# Antibody substitutions at the cysteine face of a glutaredoxin

A cysteine in a surface loop, the first of the closely spaced pair typical of this redox protein family, was the most distinctive residue of the site. The target was a glutaredoxin from Thermaceae, and the binder an antibody Fv with heavy (HC) and light (LC) chains. All structures and binding outcomes here were computed predictions, and none was measured.

Target sequence: MIRVYGLTGCGPCEVVKLFLKQKNLPFEFLDVQESPEARQKVLEMVGTLTAGVVLEVNGEPIALSGVSIPKLEAWYQEYLRRWRT

Starting design: VH: QVQLVQSGGGVVQPRRSLRLSCAASGFTFSDYVMHWVRQAPGKGLEWVAVIRRKGSKKYYADSVKGRFTVSRDNSKNTLYLQMNSLRAEDTSVYYCARNNFDSDESGFTYIGLDTWGQGTLVTVSS VL: QPVLTQPPSASGSPGQRVTISCSGSSSNIGSNEVNWYQQLPGTAPKLLIYSNNQRPSGVPDRFSGSKSGTSASLAISGLQSEDEAVYYCAAEDSSRSGEWVFGGGTKLTVL

Predicted structure:
């Protein structure tokens, strides 16, 4: 399961969601303003709530301090290598 | 320009009811989680309730659970606290507060309770 | 009975540095970021520090915060008479469904 931690309606968050949809990858979106549980997970995984969008697979996070298609493609190639068997 | 203006309050007898209002301006109210925090005279701050953005998820301090109801009307940019079965220990200044998460193109920052209303005194006296 | 523990009072002379401690537990300060609030007499609390050590716009840089383990500290350097107020630490508590918990407040007197 891919989890996306971000804010509903933020531009970078929408780019990430659209990227995952275009790759036909199911994901769960967790809104860090709405959910104290989502905030706690980001703190545990990243150590800060001053962060970009966080992509997480099986407890392994990446915080995107800026969203770009090259960053998302790099993540996607690593995702295929590690989690797609 | 971000502002929370409170109204309601006053002196009431025990076991009576009162409704507090908190009117928001200067921000998109429906995007924010809202809280109530109270302060008994000469005492510290005590968290009371939270309501999530759509209004369906609500949580309360044990001291008010079953007696107080938080609600919101996003079309009127207004937060409410319905206080039933009031007790002397409910005497406090009641504050509404906004839970904020700031964002820009590069990321976001959790700020927490950043904007507070001016406070509304509720006195429960027999 | 506040969840976070603060000294009830602190004092200093103009120009001095004062620190205010805040002690919590693993479910609040240990796992969550710390905010500080200033409350002047007869007014609502005002956010002074968020995310452990960040200042909102308009808060002078003589106010600073830090966090270590389950404890936090607010430091005020270059103390001024207008700093006389009650200061509260606050954090979310993950054992309480994300509710905010507060310290009992520290009344700062400027001598």
């Amino acid at each position: 399961m891919i989890r996306v931690y971000g804010l509903t309606g933020c531009g970078p968050c929408e780019v990430v969601k659209l990227f995952l949809k275009q790759k036909n990858l199911p994901f769960e979106f967790l809104d860090v303003q709405e959910s104290p549980e989502a905030r706690q997970k980001v703190l545990e995984m990243v150590g800060t709530l001053t962060a970009g969008v966080v992509l997480e697979v099986n407890g392994e996070p990446i915080a995107l301090s800026g969203v770009s298609i090259p960053k998302l493609e790099a993540w996607y190639q690593e995702y295929l290598r590690r989690w797609r068997t | 320009q971000v502002q929370l203006v409170q109204s309601g309050g006053g002196v009431v007898q025990p076991r009576r009811s009162l409704r507090l209002s908190c009117a928001a301006s200067g921000f998109t109210f429906s995007d924010y989680v809202m809280h109530w925090v109270r302060q008994a005279p000469g005492k510290g701050l005590e968290w009371v309730a939270v309501i999530r953005r759509k209004g369906s998820k609500k949580y309360y301090a044990d001291s008010v659970k079953g007696r107080f109801t938080v609600s919101r009307d996003n079309s009127k940019n207004t937060l409410y606290l319905q206080m039933n079965s009031l007790r002397a220990e409910d005497t406090s200044v009641y504050y509404c507060a906004r839970n904020n998460f700031d964002s820009d193109e590069s990321g976001f920052t959790y700020i927490g309770l950043d904007t507070w209303g001016q406070g509304t005194l509720v006195t429960v006296s027999s | 009975q506040p969840v976070l523990t603060q000294p009830p009072s602190a004092s200093g002379s103009p120009g001095q540095r004062v620190t205010i401690s805040c002690s919590g537990s693993s479910s609040n300060i240990g796992s969550n970021e710390v905010n500080w609030y200033q409350q002047l007499p007869g007014t609502a609390p005002k956010l002074l520090i968020y995310s452990n050590n960040q200042r909102p716009s308009g808060v002078p840089d003589r106010f600073s915060g830090s966090k270590s383990g389950t404890s936090a500290s607010l430091a005020i350097s270059g103390l001024q008479s207008e700093d006389e107020a009650v200061y509260y630490c606050a954090a979310e508590d993950s054992s309480r469904s994300g509710e905010w918990v507060f310290g009992g407040g520290t009344k700062l007197t400027v001598l």

Residues were numbered sequentially along each chain, not by an antibody convention. Each trial was made on, and compared with, the working design, the best found up to that point.

## The acidic edge and the rim

Trial 1 put asparagine in place of HC Asp31, leucine in place of HC Val33, glutamate in place of HC Arg52 and tyrosine in place of LC Ser94. The first two residues had grazed target Gln33. Arg52, in CDR-H2, had hydrogen-bonded to the target Glu34 backbone and paired with Glu37, while Ser94 had rested on target Gln40. The predicted hold on the target was far looser, and no reliable pose emerged. A glutamate facing two target glutamates may have been repelled, although its effect was not isolated.

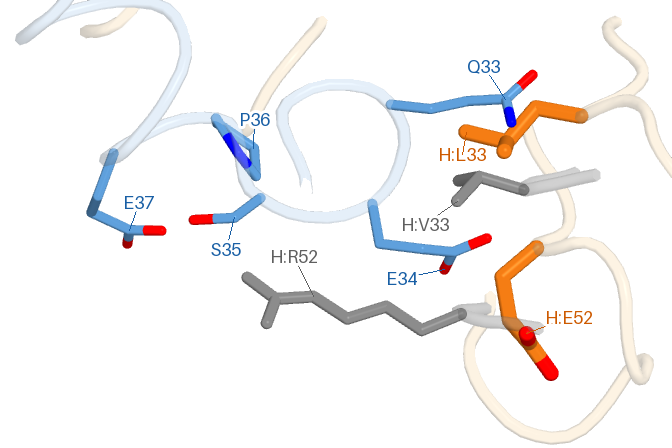
Glutamate in place of HC Arg52 and leucine in place of HC Val33 near target Gln33, Glu34 and Glu37, with old side chains gray, new ones orange and target residues blue. Here and below, any dashes link polar atoms that lie close in one sampled model; the text counts only contacts that most of the models share.

Trial 2 placed threonine in place of LC Ser94, the CDR-L3 residue against target Gln40. After this substitution, the binder was expected to bind about as before. Threonine kept the contact, suggesting room for an extra methyl group but little benefit from it. Serine was retained.

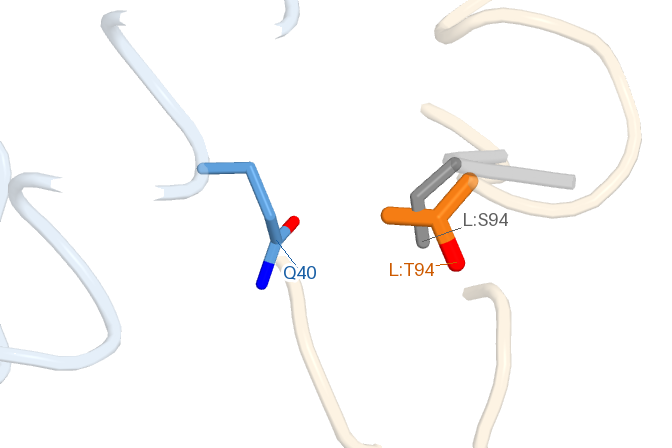
Threonine in place of LC Ser94 beside target Gln40.

Trial 3 introduced arginine in place of HC Asp102, a CDR-H3 residue with no steady target contact. This shifted predicted binding favorably, and the variant became the working design. Arginine made no steady contact either, and HC Phe108 lost its packing on target Gly52, so the contacts did not explain the gain.

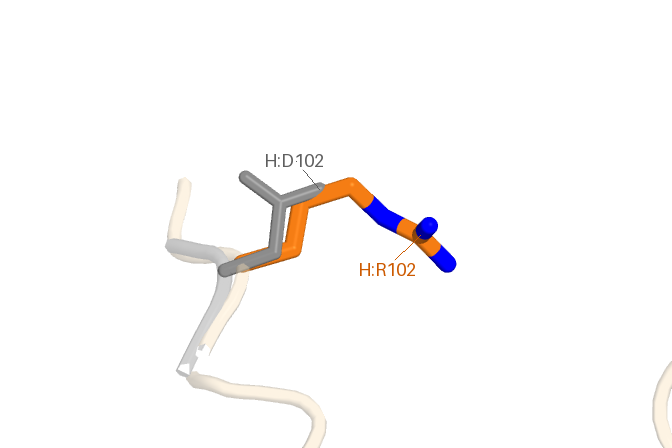
Arginine in place of HC Asp102, with no target residue near enough to be drawn.

Trial 4 combined asparagine in place of HC Arg52, which had engaged target Glu34 and Glu37, with threonine in place of HC Asp104, which had brushed target Pro12. The pair was predicted to make the binder more potent and was carried forward. Asn52 hydrogen-bonded to Glu34 and packed against it, while Thr104 stayed marginal. HC Ser103 now met target Cys10, and hydrogen bonds formed from HC Thr109 to target Thr50 and from LC Glu33 to target Thr48. A neutral donor apparently sufficed at position 52, though neither substitution could be credited alone.

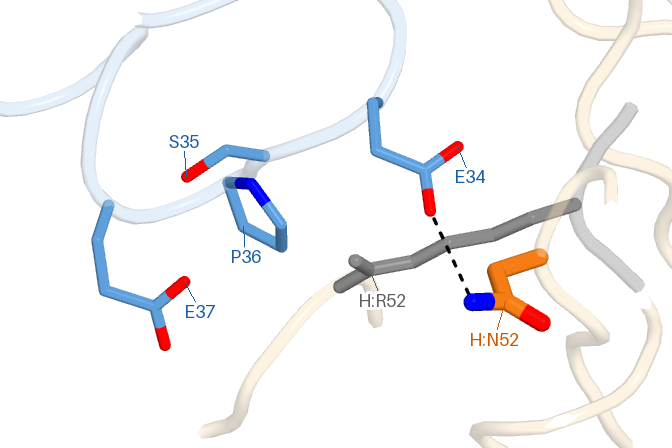
Asparagine in place of HC Arg52 near target Glu34 and Glu37.

## The central patch and its polar flanks

Trial 5 put phenylalanine in place of both HC Tyr32 and HC Gly107, leucine in place of HC Tyr110 and asparagine in place of LC Ser31. Tyr110 had packed on target Arg39 and Leu49, with a backbone hydrogen bond to the latter. The others had made only glancing contacts: Tyr32 with target Gln33, Gly107 around target Cys10 and Ala51, and Ser31 with target Leu43. The modelled hold became much looser. Phe107 packed on target Ala51, Gly52 and Ser65, and Leu110 on target Val32, Gln33 and Leu49, but the backbone bond was lost, as was the bond from HC Asn52 to target Glu34. The new packing may have displaced CDR-H3.

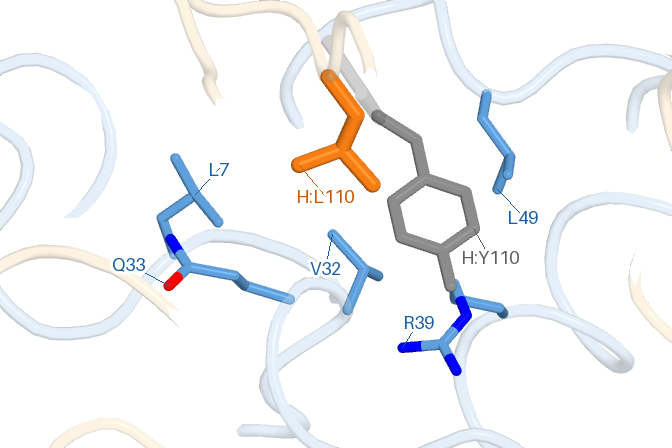
Leucine in place of HC Tyr110 among target Val32, Gln33, Arg39 and Leu49.

Trial 6 paired histidine in place of HC Arg53 with arginine in place of LC Glu92. Arg53 had formed salt bridges with target Asp31 and Glu34, and Glu92 with target Arg39. Afterwards the binder was predicted to bind far more loosely, with no dependable pose. Both substitutions probably spoiled charge pairing, since histidine is short and mostly neutral and the new arginine would face another arginine.

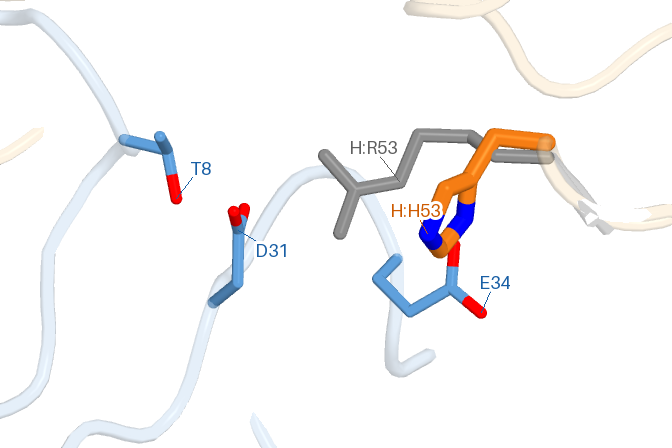
Histidine in place of HC Arg53, overlaid on the earlier design's pose near target Asp31 and Glu34.

Trial 7 placed tryptophan in place of HC Arg53, histidine in place of HC Asn100, methionine in place of HC Ser103 and alanine in place of HC Tyr110. Arg53 had held the target's acidic pair, Asn100 had lacked steady contact, and Ser103 and Tyr110 had lain on target Cys10 and Leu49, respectively. The set shifted predicted binding very unfavorably and left the pose unresolved. Losing the positive charge or the tyrosine ring could each have contributed.

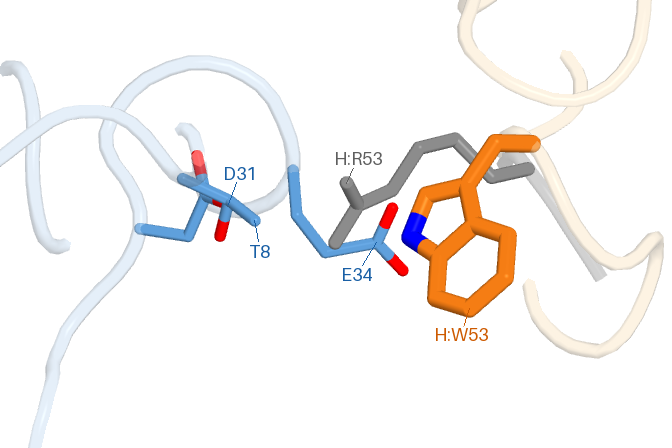
Tryptophan in place of HC Arg53, overlaid on the earlier design's pose near target Thr8, Asp31 and Glu34.

Trial 8 put aspartate in place of both HC Tyr32 and HC Asn99, serine in place of LC Glu33 and tyrosine in place of LC Ser94. The HC residues had skimmed target Gln33 and Arg39, respectively. Glu33, in CDR-L1, had hydrogen-bonded to target Thr48 and the Leu49 backbone, and Ser94 to target Gln40. The modelled binder was much less potent. Ser33 only grazed target Leu43, and Tyr94 packed on Gln40 without bonding. Serine was perhaps too short to reach the Thr48 loop, although the added acids could also have mattered.

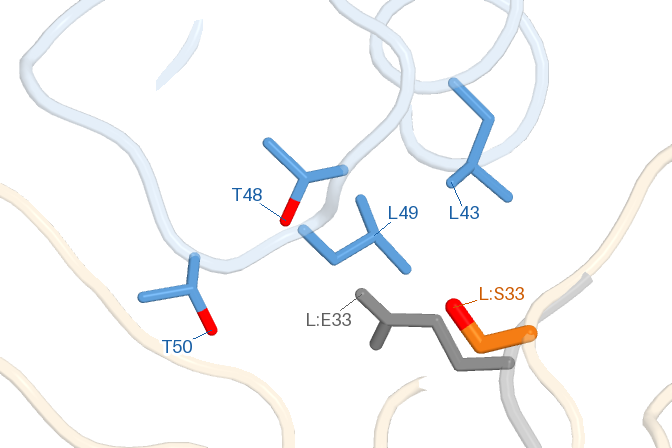
Serine in place of LC Glu33 near target Leu43, Thr48 and Leu49.

Trial 9 introduced isoleucine in place of HC Phe101, which had packed on target Leu7, Val32, Gln33 and Arg39. The predicted hold was neither tighter nor looser, and phenylalanine stayed. Isoleucine kept this packing except at Arg39, while HC Phe108 gained target Val42. Hydrophobic bulk seemed to matter more here than aromaticity.

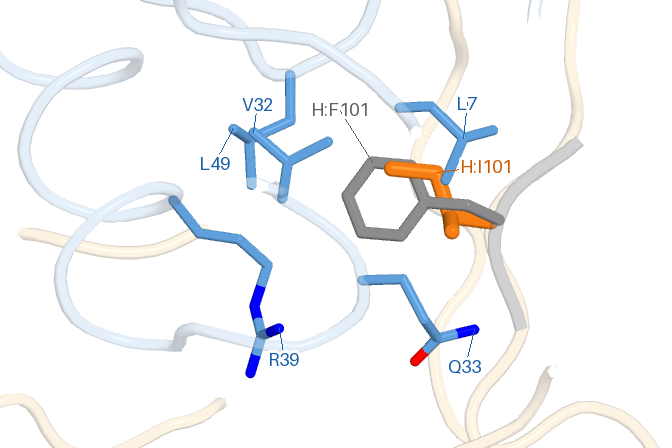
Isoleucine in place of HC Phe101 among target Leu7, Val32, Gln33 and Arg39.

Trial 10 combined tyrosine in place of HC Arg53, the partner of target Asp31 and Glu34, with leucine in place of HC Phe101 on the Leu7 patch. The resulting binder was expected to bind far more loosely and could not be placed with confidence. Because isoleucine had been tolerated at position 101, loss of the arginine was the likelier cause.

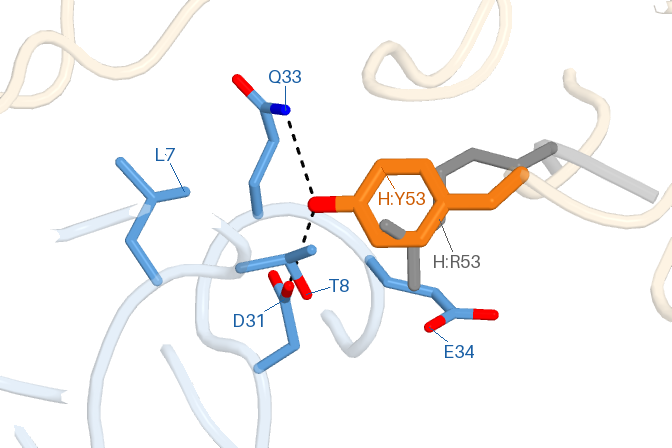
Tyrosine in place of HC Arg53, with target Asp31, Gln33 and Glu34.

## CDR-H3 and the neighboring light-chain loops

Trial 11 put alanine in place of HC Ser103, valine in place of HC Thr109, aspartate in place of LC Glu33 and arginine in place of LC Gly98. On the target, Ser103 had touched Cys10, Thr109 had bonded to Thr50, Glu33 had bonded to Thr48 and Leu49, and Gly98 had brushed Pro36 and Arg39. Together the substitutions shifted predicted binding favorably, and all entered the working design. Ala103 and Val109 kept their packing, Asp33 kept the hydrogen bonds, and Arg98 had no steady partner. HC Phe101 gained target Leu49 and HC Phe108 gained target Val42, while HC Tyr110 left target Arg39. Closer nonpolar packing may have outweighed the loss of the Thr50 bond and some peripheral ones, but no substitution was isolated.

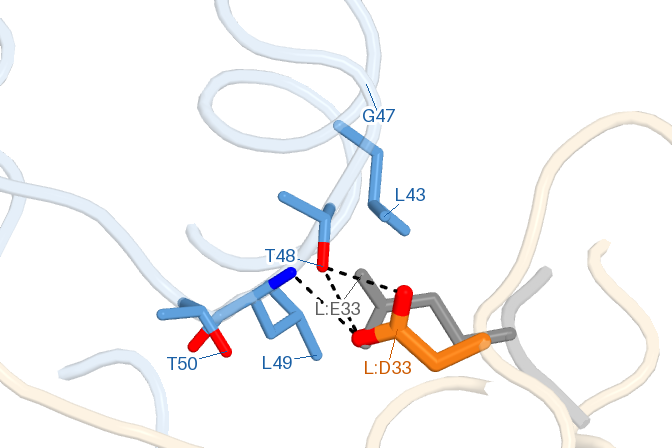
Aspartate in place of LC Glu33 beside target Thr48, Leu49 and Thr50.

Trial 12 placed lysine in place of HC Glu105, aspartate in place of both HC Phe108 and LC Ser31, and glycine in place of LC Asp33. Glu105 and Ser31 had lightly touched target Pro12 and Leu43, respectively, and Asp33 had held the Thr48 loop. Phe108 had lain among target Gly6, Leu7, Val32, Val42, Leu49, Ala51 and Gly52, bonding backbone to backbone with Ala51. The binder was predicted to be far less potent, and no credible pose remained. Burying a carboxylate in that nonpolar pocket was a plausible cause, as was removing the Asp33 side chain.

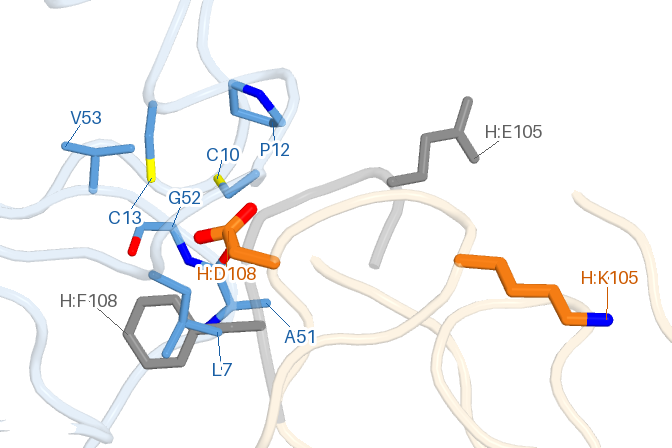
Aspartate in place of HC Phe108 and lysine in place of HC Glu105 near target Leu7, Pro12, Ala51 and Gly52.

Trial 13 introduced lysine in place of HC Arg102, which by then grazed target Leu7. The computed hold was far looser. Lysine grazed Leu7 too, and HC Phe108 lost target Val42, a small difference that hardly explained the result. Positive charge alone did not seem to account for the preference for arginine.

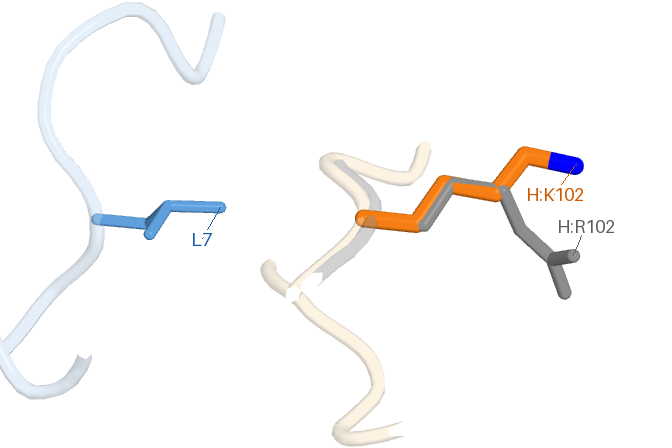
Lysine in place of HC Arg102 near target Leu7.

Trial 14 put leucine alone in place of HC Tyr110, which had packed and backbone-bonded against target Leu49. The binder was then expected to bind much more loosely, and its pose became uncertain. Since leucine could in principle make the same backbone bond, the tyrosine side chain probably helped hold the loop in position.

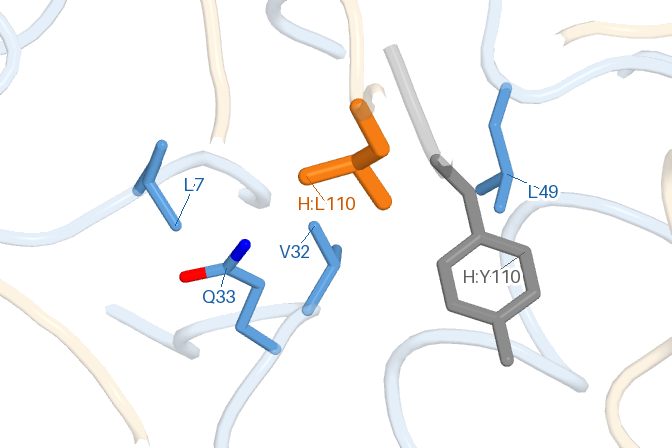
Leucine in place of HC Tyr110 near target Leu7, Val32, Gln33 and Leu49.

Trial 15 placed phenylalanine alone in place of HC Gly107, which had skimmed target Cys10, Pro12, Ala51 and Gly52. This shifted predicted binding sharply for the worse, with no trustworthy pose. Glycine may have allowed a close approach or a backbone turn that a bulky residue disturbed. Either this or leucine at position 110 could thus have accounted for trial 5.

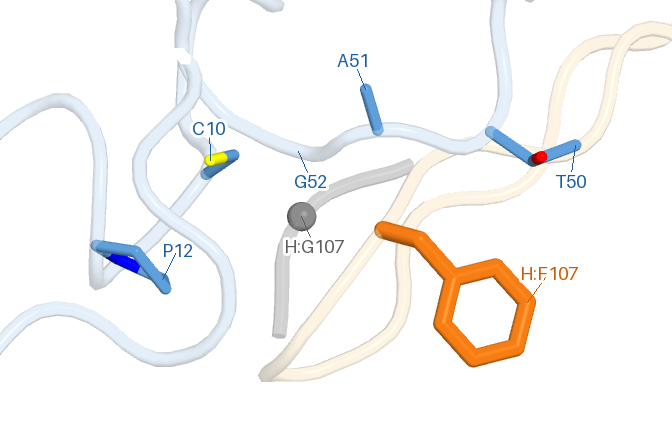
Phenylalanine in place of HC Gly107 near target Cys10, Pro12, Ala51 and Gly52.

Trial 16 put isoleucine in place of HC Val33, glycine in place of HC Phe101, glutamine in place of HC Thr104 and threonine in place of HC Ser106. Phe101 had covered the target patch around Leu7, Val32 and Leu49. Val33 had brushed target Gln33 and Glu34, and the other two target Pro12. The modelled binder was far less potent. Ile33 packed on Gln33 and Glu34, and the backbones of Gly101 and Thr106 bonded to target Gln33 and Gly66, respectively. These additions probably could not replace the lost hydrophobic side chain.

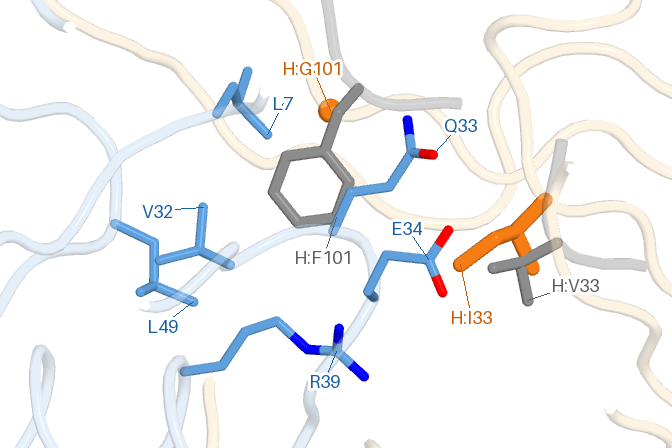
Glycine in place of HC Phe101 and isoleucine in place of HC Val33 near target Leu7, Val32, Gln33 and Glu34.

Trial 17 introduced tyrosine in place of LC Arg98, a CDR-L3 residue without steady target contact. The predicted hold was much looser. Tyrosine bonded to the target Glu34 backbone and packed on Pro36, but HC Phe101 lost target Leu49, HC Phe108 lost target Val42 and LC Asp33 lost its bond to target Thr48. The new rim contacts may have drawn the binder away from its central ones.

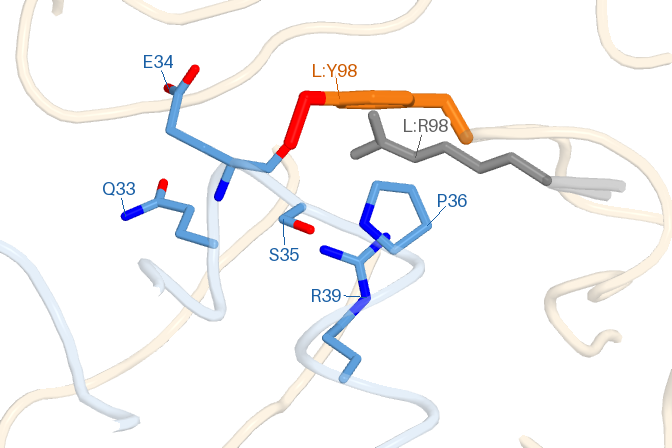
Tyrosine in place of LC Arg98 near target Glu34, Pro36 and Arg39.

## The whole interface

The best design was that of trial 11, with a confidently modelled interface and far better predicted binding than the start. It carried HC Asn52, Arg102, Ala103, Thr104 and Val109, and LC Asp33 and Arg98.

Final design: VH: QVQLVQSGGGVVQPRRSLRLSCAASGFTFSDYVMHWVRQAPGKGLEWVAVINRKGSKKYYADSVKGRFTVSRDNSKNTLYLQMNSLRAEDTSVYYCARNNFRATESGFVYIGLDTWGQGTLVTVSS VL: QPVLTQPPSASGSPGQRVTISCSGSSSNIGSNDVNWYQQLPGTAPKLLIYSNNQRPSGVPDRFSGSKSGTSASLAISGLQSEDEAVYYCAAEDSSRSREWVFGGGTKLTVL

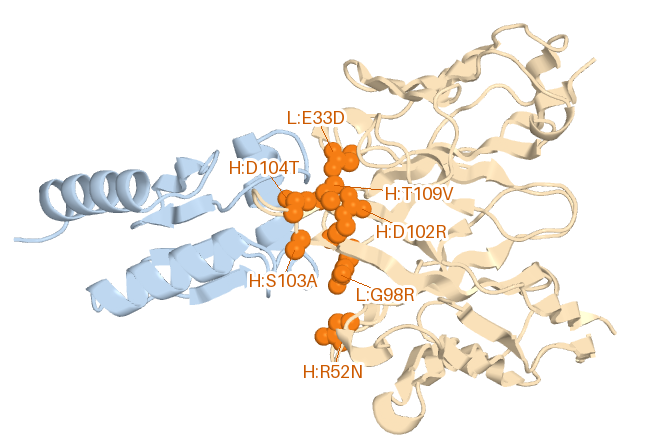
The final complex, with the target pale blue, the binder pale orange and side chains that differ from the start as orange spheres.

At the center, the predictions favored large hydrophobic side chains on the target surface formed by Leu7, Val32 and Leu49: phenylalanine at HC 108, phenylalanine or isoleucine at HC 101 and tyrosine at HC 110. Glycine was preferred to phenylalanine at HC 107, while alanine at HC 103 and valine at HC 109 suited target Cys10 and Thr50.

On the flanks, they favored HC Arg53 against target Asp31 and Glu34, a hydrogen-bond donor at HC 52, LC Glu92 against target Arg39 and a carboxylate at LC 33 for the Thr48 loop, although these preferences rested on combined substitutions. Arginine was also favored at HC 102, for reasons the contacts left open. The predictions argued against placing like charges face to face, shrinking the central side chains to leucine at HC 110 or glycine at HC 101, burying an acid at HC 108, and adding rim contacts at the expense of central packing.